User: What is the target?

Model: It is a DUF5348 domain-containing protein from Eubacteriales, possibly just one domain of it.

Target sequence: MKKALQIEYEPERDRLTLDGWDIHCGQPLEVLLPDQLNGGTWREISIEYSYAKGWYIPGHQEVNPIGLWAREREV

User: Where does this nanobody sit on it?

Starting design: QVQLQESGGGLVQPGGSLRLSCAASGRTSGIVYMSWFRQAPGKEREFVAVAGSNNFPIFYADSVQGRFTVSRDDAKNTVYLQMNSLKPEDTAVYYCAIIILRSDGSLEWYWGQGTQVTVSA

Co-folded model of the target and the binder:
């Protein structure tokens, strides 16, 4: 069952977590992003890391992943 | 049931300022995004600004970037739009909109009735 939770950051480990589990680069997630037509929508994304930016979402680099509502992709 | 009440619209001269407010009441648990849209006569409604919880993330339409500031007071379930350096093309009905994420994962959308902003000499 997909449950939506906010992405958390553990600064001591420099890790993002969802429901207490580490999020890995390339792991597919759905996040609730602002949508300029409807005010918000679930989008399938992955989270990546670069030394210049830290944790980010490709294609949505203006959005910090920390605090976004996310859920595992349903299969 | 959620109700949205916009206020703060009015008539202003070019270069002037206005501050809009929108308060949400009712079943407001789970508000994720609070947004401003606007619709000028004869045009489609367009996005203006959005604020997430605790004022993050924040985005603006290109046409208002640098002139408008959106902010939220989450304790009051209220979003604000500070509009500076107003231009005649900012004339429109401004709508508040919110997205609520319910505990079952469903999204609910609510729109206000709008407040008129008129910028003319």
């Amino acid at each position: 069952m997909k449950k939506a939770l906010q992405i958390e950051y553990e600064p001591e480990r420099d890790r993002l977590t969802l429901d207490g589990w580490d999020i890995h680069c390339g792991q597919p997630l759905e996040v609730l992003l602002p949508d300029q037509l409807n005010g918000g929508t679930w989008r399938e994304i992955s989270i990546e890391y670069s030394y210049a930016k830290g944790w980010y979402i490709p294609g949505h680099q203006e959005v910090n992943p920390i605090g976004l509502w996310a859920r595992e992709r349903e299969v | 049931q959620v109700q949205l009440q916009e206020s703060g619209g009015g008539l202003v001269q070019p270069g002037g300022s206005l501050r809009l407010s929108c308060a949400a009441s009712g079943r407001t648990s789970g508000i994720v995004y609070m947004s401003w849209f606007r619709q000028a006569p004869g045009k489609e409604r367009e996005f203006v600004a959005v604020a997430g919880s605790n004022n993050f993330p924040i985005f603006y339409a290109d046409s208002v970037q640098g002139r408008f500031t959106v902010s939220r007071d989450d304790a009051k379930n209220t979003v604000y739009l500070q509009m500076n350096s107003l231009k005649p093309e900012d004339t429109a009905v401004y709508y508040c909109a919110i997205i609520i994420l319910r505990s079952d994962g469903s999204l609910e959308w609510y729109w206000g009735q709008g407040t008129q902003v008129t910028v003319s000499a």

Model: It covers the target's strand residues Leu32, Leu33, Trp42 and Trp69, the Pro34 to Gly40 loop, and Glu62 to Asn64. Numbering is sequential along each chain, with no antibody scheme. All structures and outcomes here are computed, not measured. Each design mutates the incumbent, the best binder so far.

User: Binder Tyr33 in CDR1 lies against target Leu32, Leu33 and Pro34, hydrogen-bonding to Leu32's backbone. In CDR3, Ile99 touches target Gly39 and Gly40, and Leu107 touches Leu32 and Trp42. Would Tyr33 to Pro, Ile99 to Gln and Leu107 to Phe be a step backward?

Model: Yes, predicted binding worsens greatly, and no reliable pose emerges. Proline may distort CDR1, though any of the three could be responsible.

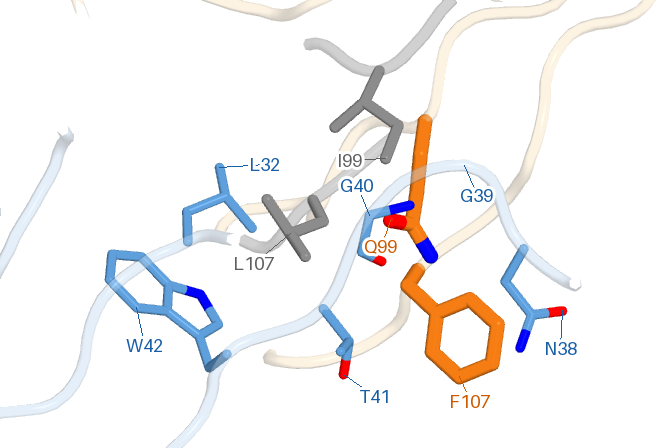
Leu107 to Phe and Ile99 to Gln are overlaid on the incumbent's pose near target Leu32, Gly39 and Trp42, with old side chains gray, new ones orange and target residues blue. Here and below, any dashes link polar atoms that lie close in one sampled model; a bond that most other predictions lack is treated as absent in the text.

User: In CDR2, Pro57 touches target Pro34, and Phe59 touches Pro34, Glu62 and Val63. Do Pro57 to Arg, Phe59 to His and Leu107 to Arg loosen the hold?

Model: Yes, the predicted hold is reduced, and the placement is uncertain. Charged side chains probably suit these largely nonpolar contacts poorly.

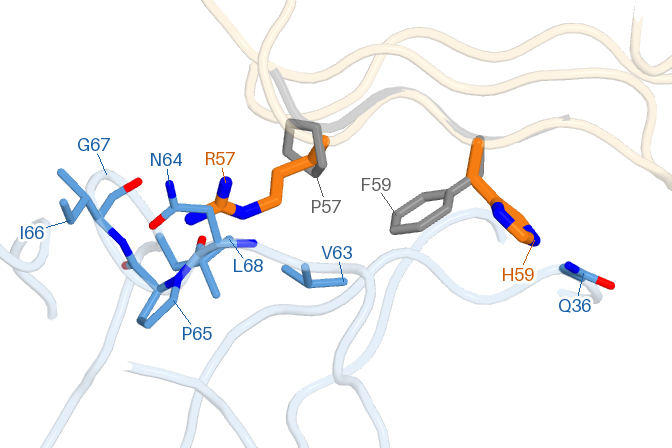
Pro57 to Arg and Phe59 to His are overlaid on the incumbent's pose near target Val63 and Asn64.

User: Binder Val32 in CDR1 rests on target Leu32 and Trp69. Any penalty from Val32 to Thr with Tyr33 to Gln?

Model: Yes, a predicted penalty, with no dependable pose. Both add polarity against a hydrophobic patch, which may explain it.

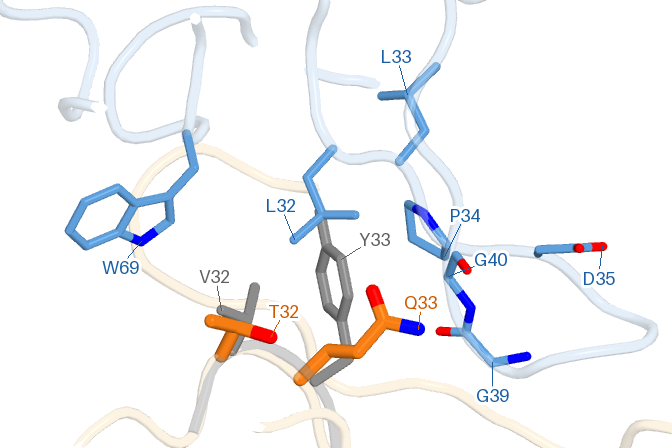
Tyr33 to Gln and Val32 to Thr are overlaid on the incumbent's pose near target Leu32, Pro34 and Trp69.

User: Tyr33 and Leu107 both contact target Leu32. Do Tyr33 to Met and Leu107 to Trp make a stronger binder or a weaker one?

Model: A much weaker one is predicted, without a clear pose. Both stay hydrophobic, so shape may matter: methionine lacks the flat ring, and tryptophan may be too bulky.

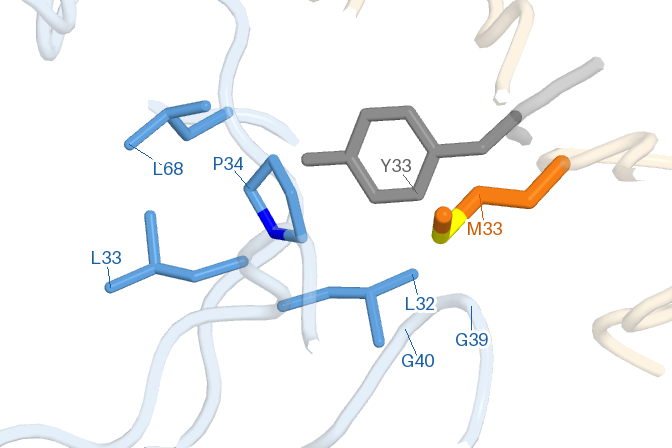
Tyr33 to Met appears beside target Leu32, Leu33 and Pro34.

User: Would Tyr33 to Asn, Phe59 to Arg and Ile99 to Leu, at the contacts with target Pro34 and Gly39, be a step backward?

Model: Yes, modelled binding worsens and the pose is unresolved. Losing the aromatic rings around target Pro34 is a plausible cause.

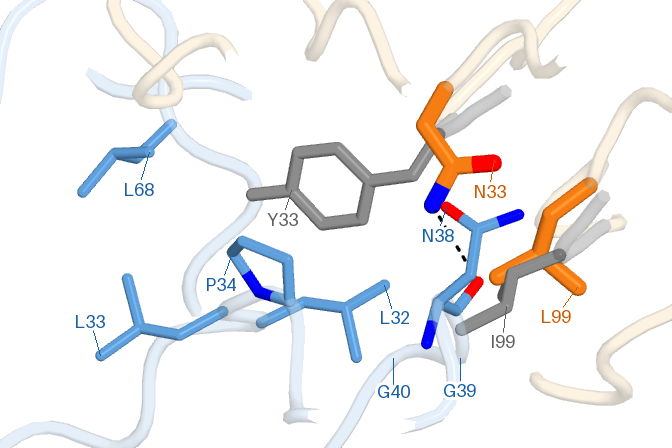
Tyr33 to Asn and Ile99 to Leu appear near target Pro34, Gly39 and Gly40.

User: Back at target Leu32 and the glycines, do Tyr33 to Ser, Ile99 to Arg and Leu107 to Phe reduce the hold?

Model: Yes, the predicted hold is greatly reduced, with no trustworthy pose. Serine could leave a cavity, while the larger replacements could crowd the surface.

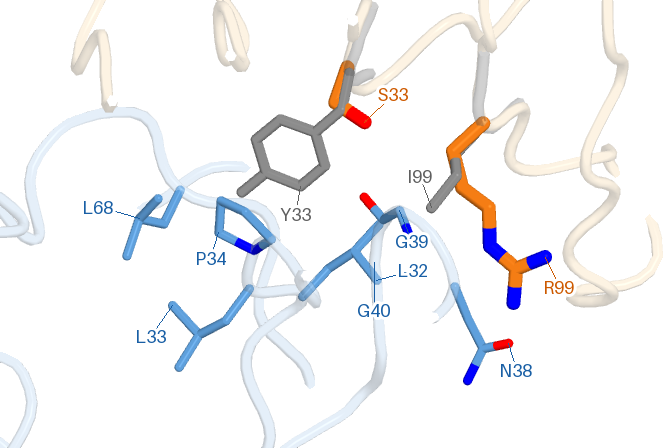
Tyr33 to Ser and Ile99 to Arg are overlaid on the incumbent's pose near target Leu32, Gly39 and Gly40.

User: Binder Phe56 in CDR2 leans on target Asn64. Any penalty from Phe56 to Ser with Tyr33 to Lys?

Model: Yes, a large predicted penalty, and no settled pose. Burying lysine's charge against the target's leucines is probably costly.

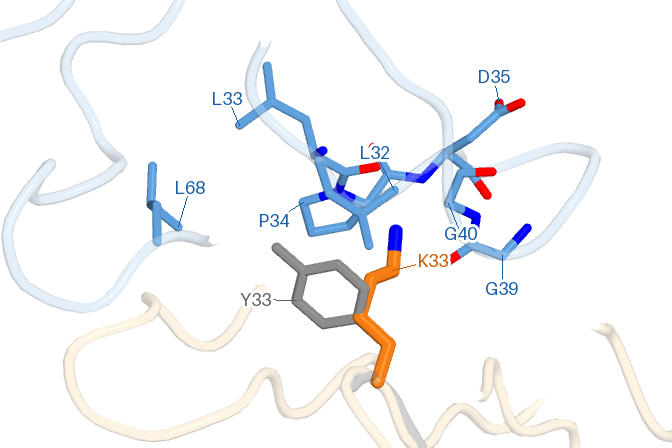
Tyr33 to Lys is overlaid on the incumbent's pose near target Leu32, Leu33 and Pro34.

User: Binder Ser53 in CDR2 has no steady contact. Is Ser53 to Trp, with Phe56 to Asn at target Asn64, stronger or weaker?

Model: Stronger by prediction, so this becomes the incumbent. Trp53 reaches target Gly67, and Asn56 hydrogen-bonds to the backbone of target Asn64 and Ile66. An amide can pair with exposed loop backbone as a phenyl ring cannot, though either mutation may supply the gain.

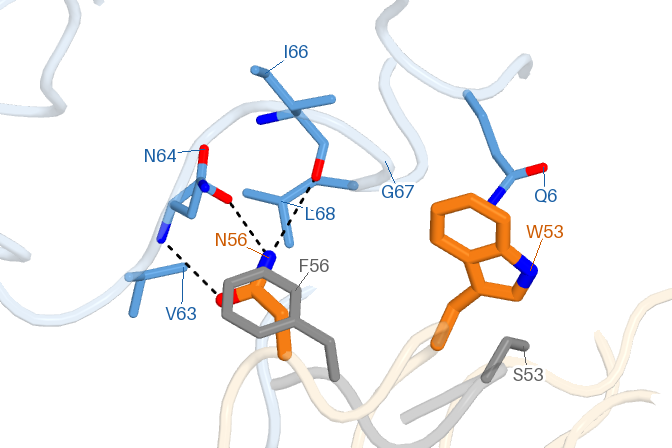
Phe56 to Asn and Ser53 to Trp appear near target Asn64, Ile66 and Gly67.

User: Pro57 now touches target Val63 too, and Trp109 in CDR3 lies on target Asn38 and Gly39, bonding to Asn38's backbone. Would Val32 to Glu, Pro57 to Phe and Trp109 to Leu be a step backward?

Model: Yes, predicted binding worsens sharply, leaving no credible pose. A charge beside target Leu32 and Trp69 is one suspect, and the loss of proline's rigidity another.

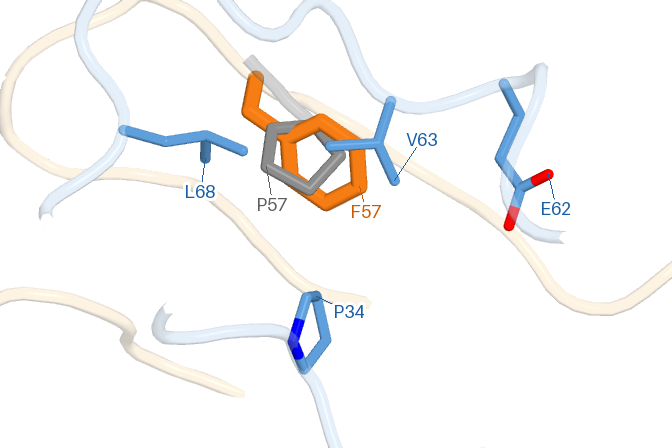
Pro57 to Phe appears near target Pro34, Glu62 and Val63.

User: Do Tyr33 to Arg and Trp53 to Leu, replacing the rings on target Pro34 and Gly67, weaken the hold?

Model: Yes, the modelled hold is far weaker and the placement unclear. Like lysine, arginine probably brings unwelcome charge to that nonpolar patch.

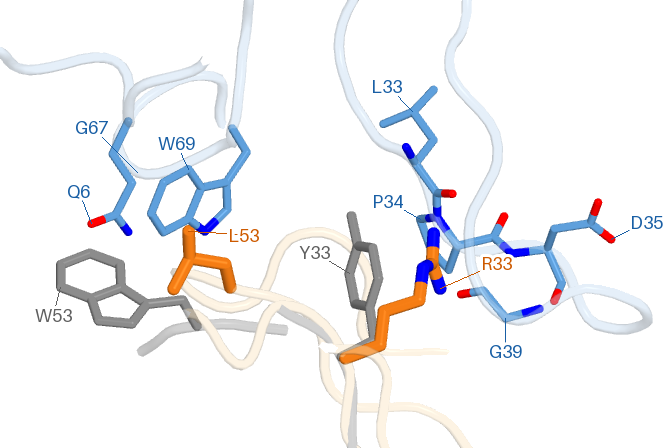
Tyr33 to Arg and Trp53 to Leu are overlaid on the incumbent's pose near target Pro34 and Gly67.

User: Tyr33 still bonds to target Leu32, Ile99 touches Gly39, and Trp109 bonds to Asn38. Any penalty from Tyr33 to Phe, Ile99 to Asn and Trp109 to Tyr?

Model: None; it's a predicted bonus, and the new incumbent. Phe33 loses the hydrogen bond but keeps the packing and adds target Gly39 and Gly40. Asn99 bonds to the backbone of target Asn38 and Gly40, while Tyr109 rests on Asn38. Framework Phe37 settles against the same loop, and Trp53 leaves target Gly67. Glycines leave backbone accessible, which plausibly suits asparagine, but no mutation is isolated.

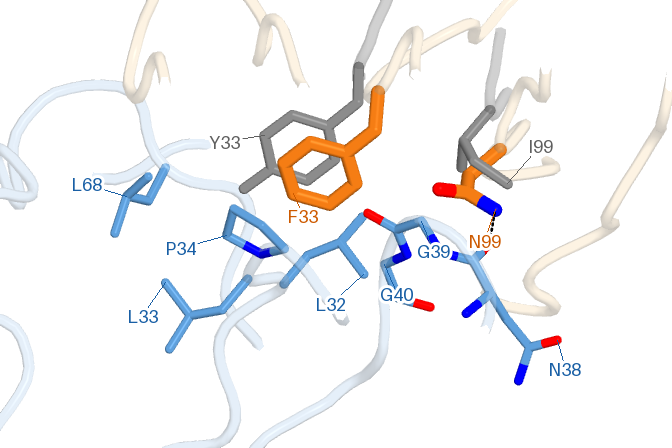
Tyr33 to Phe and Ile99 to Asn appear near target Leu32, Asn38 and Gly40.

User: Phe59 now touches target Pro34 and Glu62. Do Phe33 to Val, Phe59 to Leu and Tyr109 to Lys give a stronger binder or a weaker one?

Model: A weaker one, as modelled. Leu59 keeps those contacts and Lys109 bonds to target Asn38's backbone, but Val33 reaches only the glycines. Losing target Leu32, Leu33 and Pro34 there is the likeliest cost.

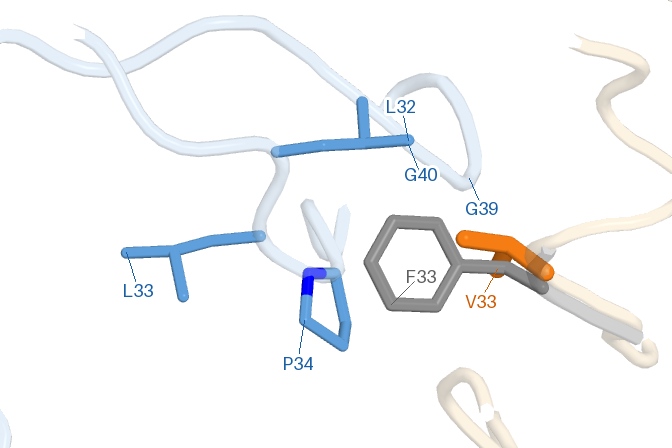
Phe33 to Val appears near target Leu32, Pro34 and Gly39.

User: Asn56 bonds to target Asn64's backbone. Would Asn56 to Phe, with Phe33 to Leu, be a step backward?

Model: Yes, predicted binding worsens. Leu33 retains only target Leu32. Phe56 trades Asn64 for target Gly67 and a bond from its own backbone to target Gln6, and neighboring contacts shift. Both changes may unseat the binder.

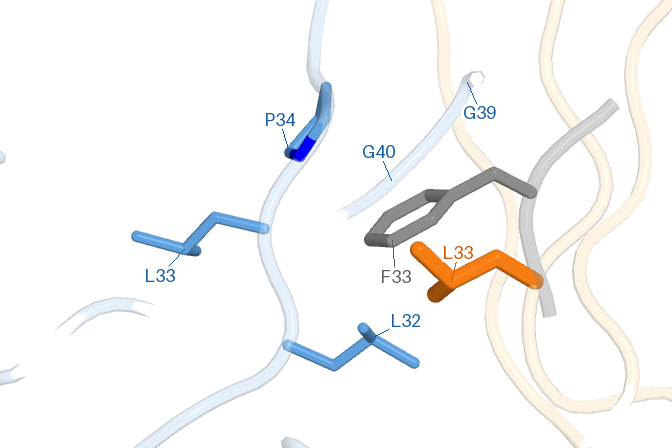
Phe33 to Leu appears near target Leu32, Leu33 and Pro34.

User: In CDR3, Asn99 bonds to the glycine loop, Leu101 nestles against target Leu32, Trp42 and Trp69, and Asp104 grazes target Met1. Do Asn99 to Arg, Leu101 to Phe and Asp104 to Glu reduce the hold?

Model: Yes, the predicted hold drops greatly. Arg99 keeps the bond to target Gly40 but loses Asn38. Phe101 touches target Ala4 and Trp69, abandoning Leu32 and Trp42, while Glu104 remains peripheral. The larger side chains at 99 and 101 seem to fit poorly.

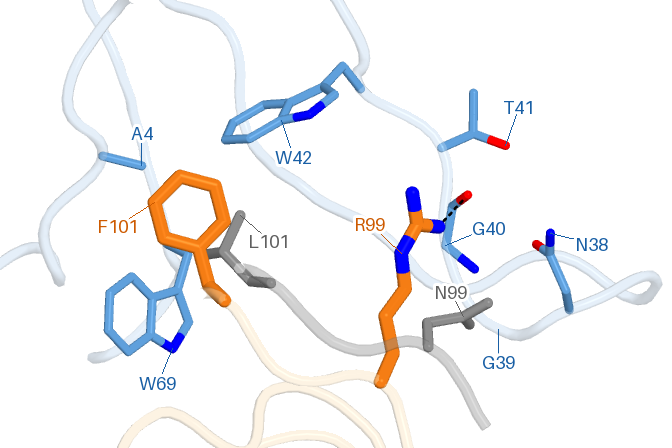
Leu101 to Phe and Asn99 to Arg appear near target Asn38, Gly40, Trp42 and Trp69.

User: Binder Gly105 in CDR3 only brushes target Met1, Trp42 and Arg71. Any penalty from Gly105 to Ser, with Phe59 to Val at target Pro34 and Glu62?

Model: None; a bonus is predicted, making this the incumbent. Ser105 hydrogen-bonds to the backbone of target Lys2 and Ala4, and through its own backbone to target Trp42 and Arg71. Val59 makes little contact, while Pro57 gains target Glu62. The serine's bonds probably drive the gain, though the mutations come together.

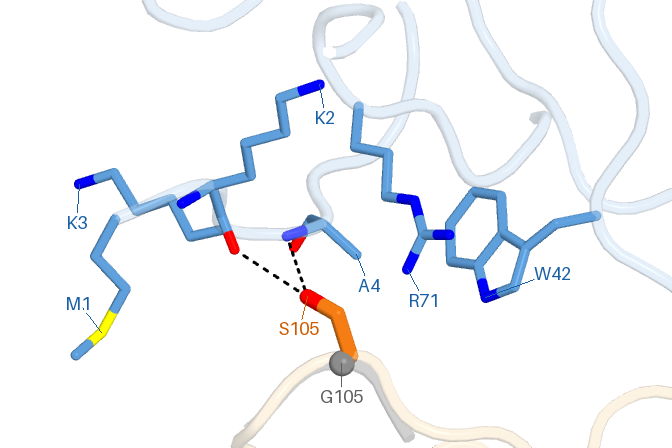
Gly105 to Ser appears near target Lys2, Ala4, Trp42 and Arg71.

User: Phe33 spans target Leu32 to Pro34 and the glycines, and Pro57 touches target Pro34, Glu62 and Val63. Are Phe33 to Tyr and Pro57 to Arg stronger or weaker together?

Model: Far weaker by prediction. Tyr33 keeps the packing and regains its bond to target Leu32. Arg57 bonds to the backbone of target Asn64 and Ile66, but proline's contacts vanish and Asn56 loses target Asn64. Since earlier incumbents tolerate Tyr33, Arg57 is the likelier cause.

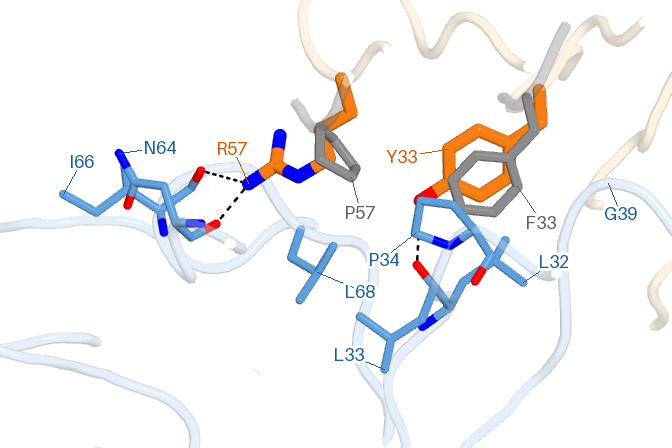
Phe33 to Tyr and Pro57 to Arg appear near target Leu32, Pro34, Asn64 and Ile66.

User: Which design is best overall?

Model: The one carrying Tyr33 to Phe, Ser53 to Trp, Phe56 to Asn, Phe59 to Val, Ile99 to Asn, Gly105 to Ser and Trp109 to Tyr. It is predicted to bind far better than the start, with moderate confidence in the interface.

Final design: QVQLQESGGGLVQPGGSLRLSCAASGRTSGIVFMSWFRQAPGKEREFVAVAGWNNNPIVYADSVQGRFTVSRDDAKNTVYLQMNSLKPEDTAVYYCAINILRSDSSLEYYWGQGTQVTVSA

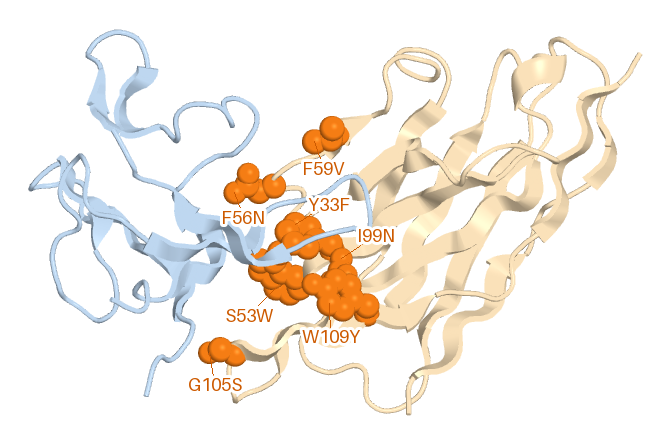
The final complex shows the target in pale blue, the binder in pale orange and side chains differing from the start as orange spheres.

User: What does this target want from a binder?

Model: The predictions favor an aromatic ring at binder position 33, covering target Leu32 to Pro34. They favor compact nonpolar residues nearby: binder Val32, Leu101 and Leu107 on the target's Leu32 and tryptophan patch, and Pro57 against target Pro34 and Val63. Framework Phe37 and Phe47, with Tyr109, cradle the target's Gln36 to Gly40 stretch.

Around that core, they favor small polar side chains that bond to target backbone: Asn56 to Asn64, Asn99 to Asn38 and Gly40, and Ser105 to Lys2 and Ala4. Position 59 appears not to need a ring.

They disfavor losing the ring at 33, replacing Pro57, adding charge at 32, 33 or 99, and adding bulk at 101 or 107, although each of these lessons rests on combined mutations.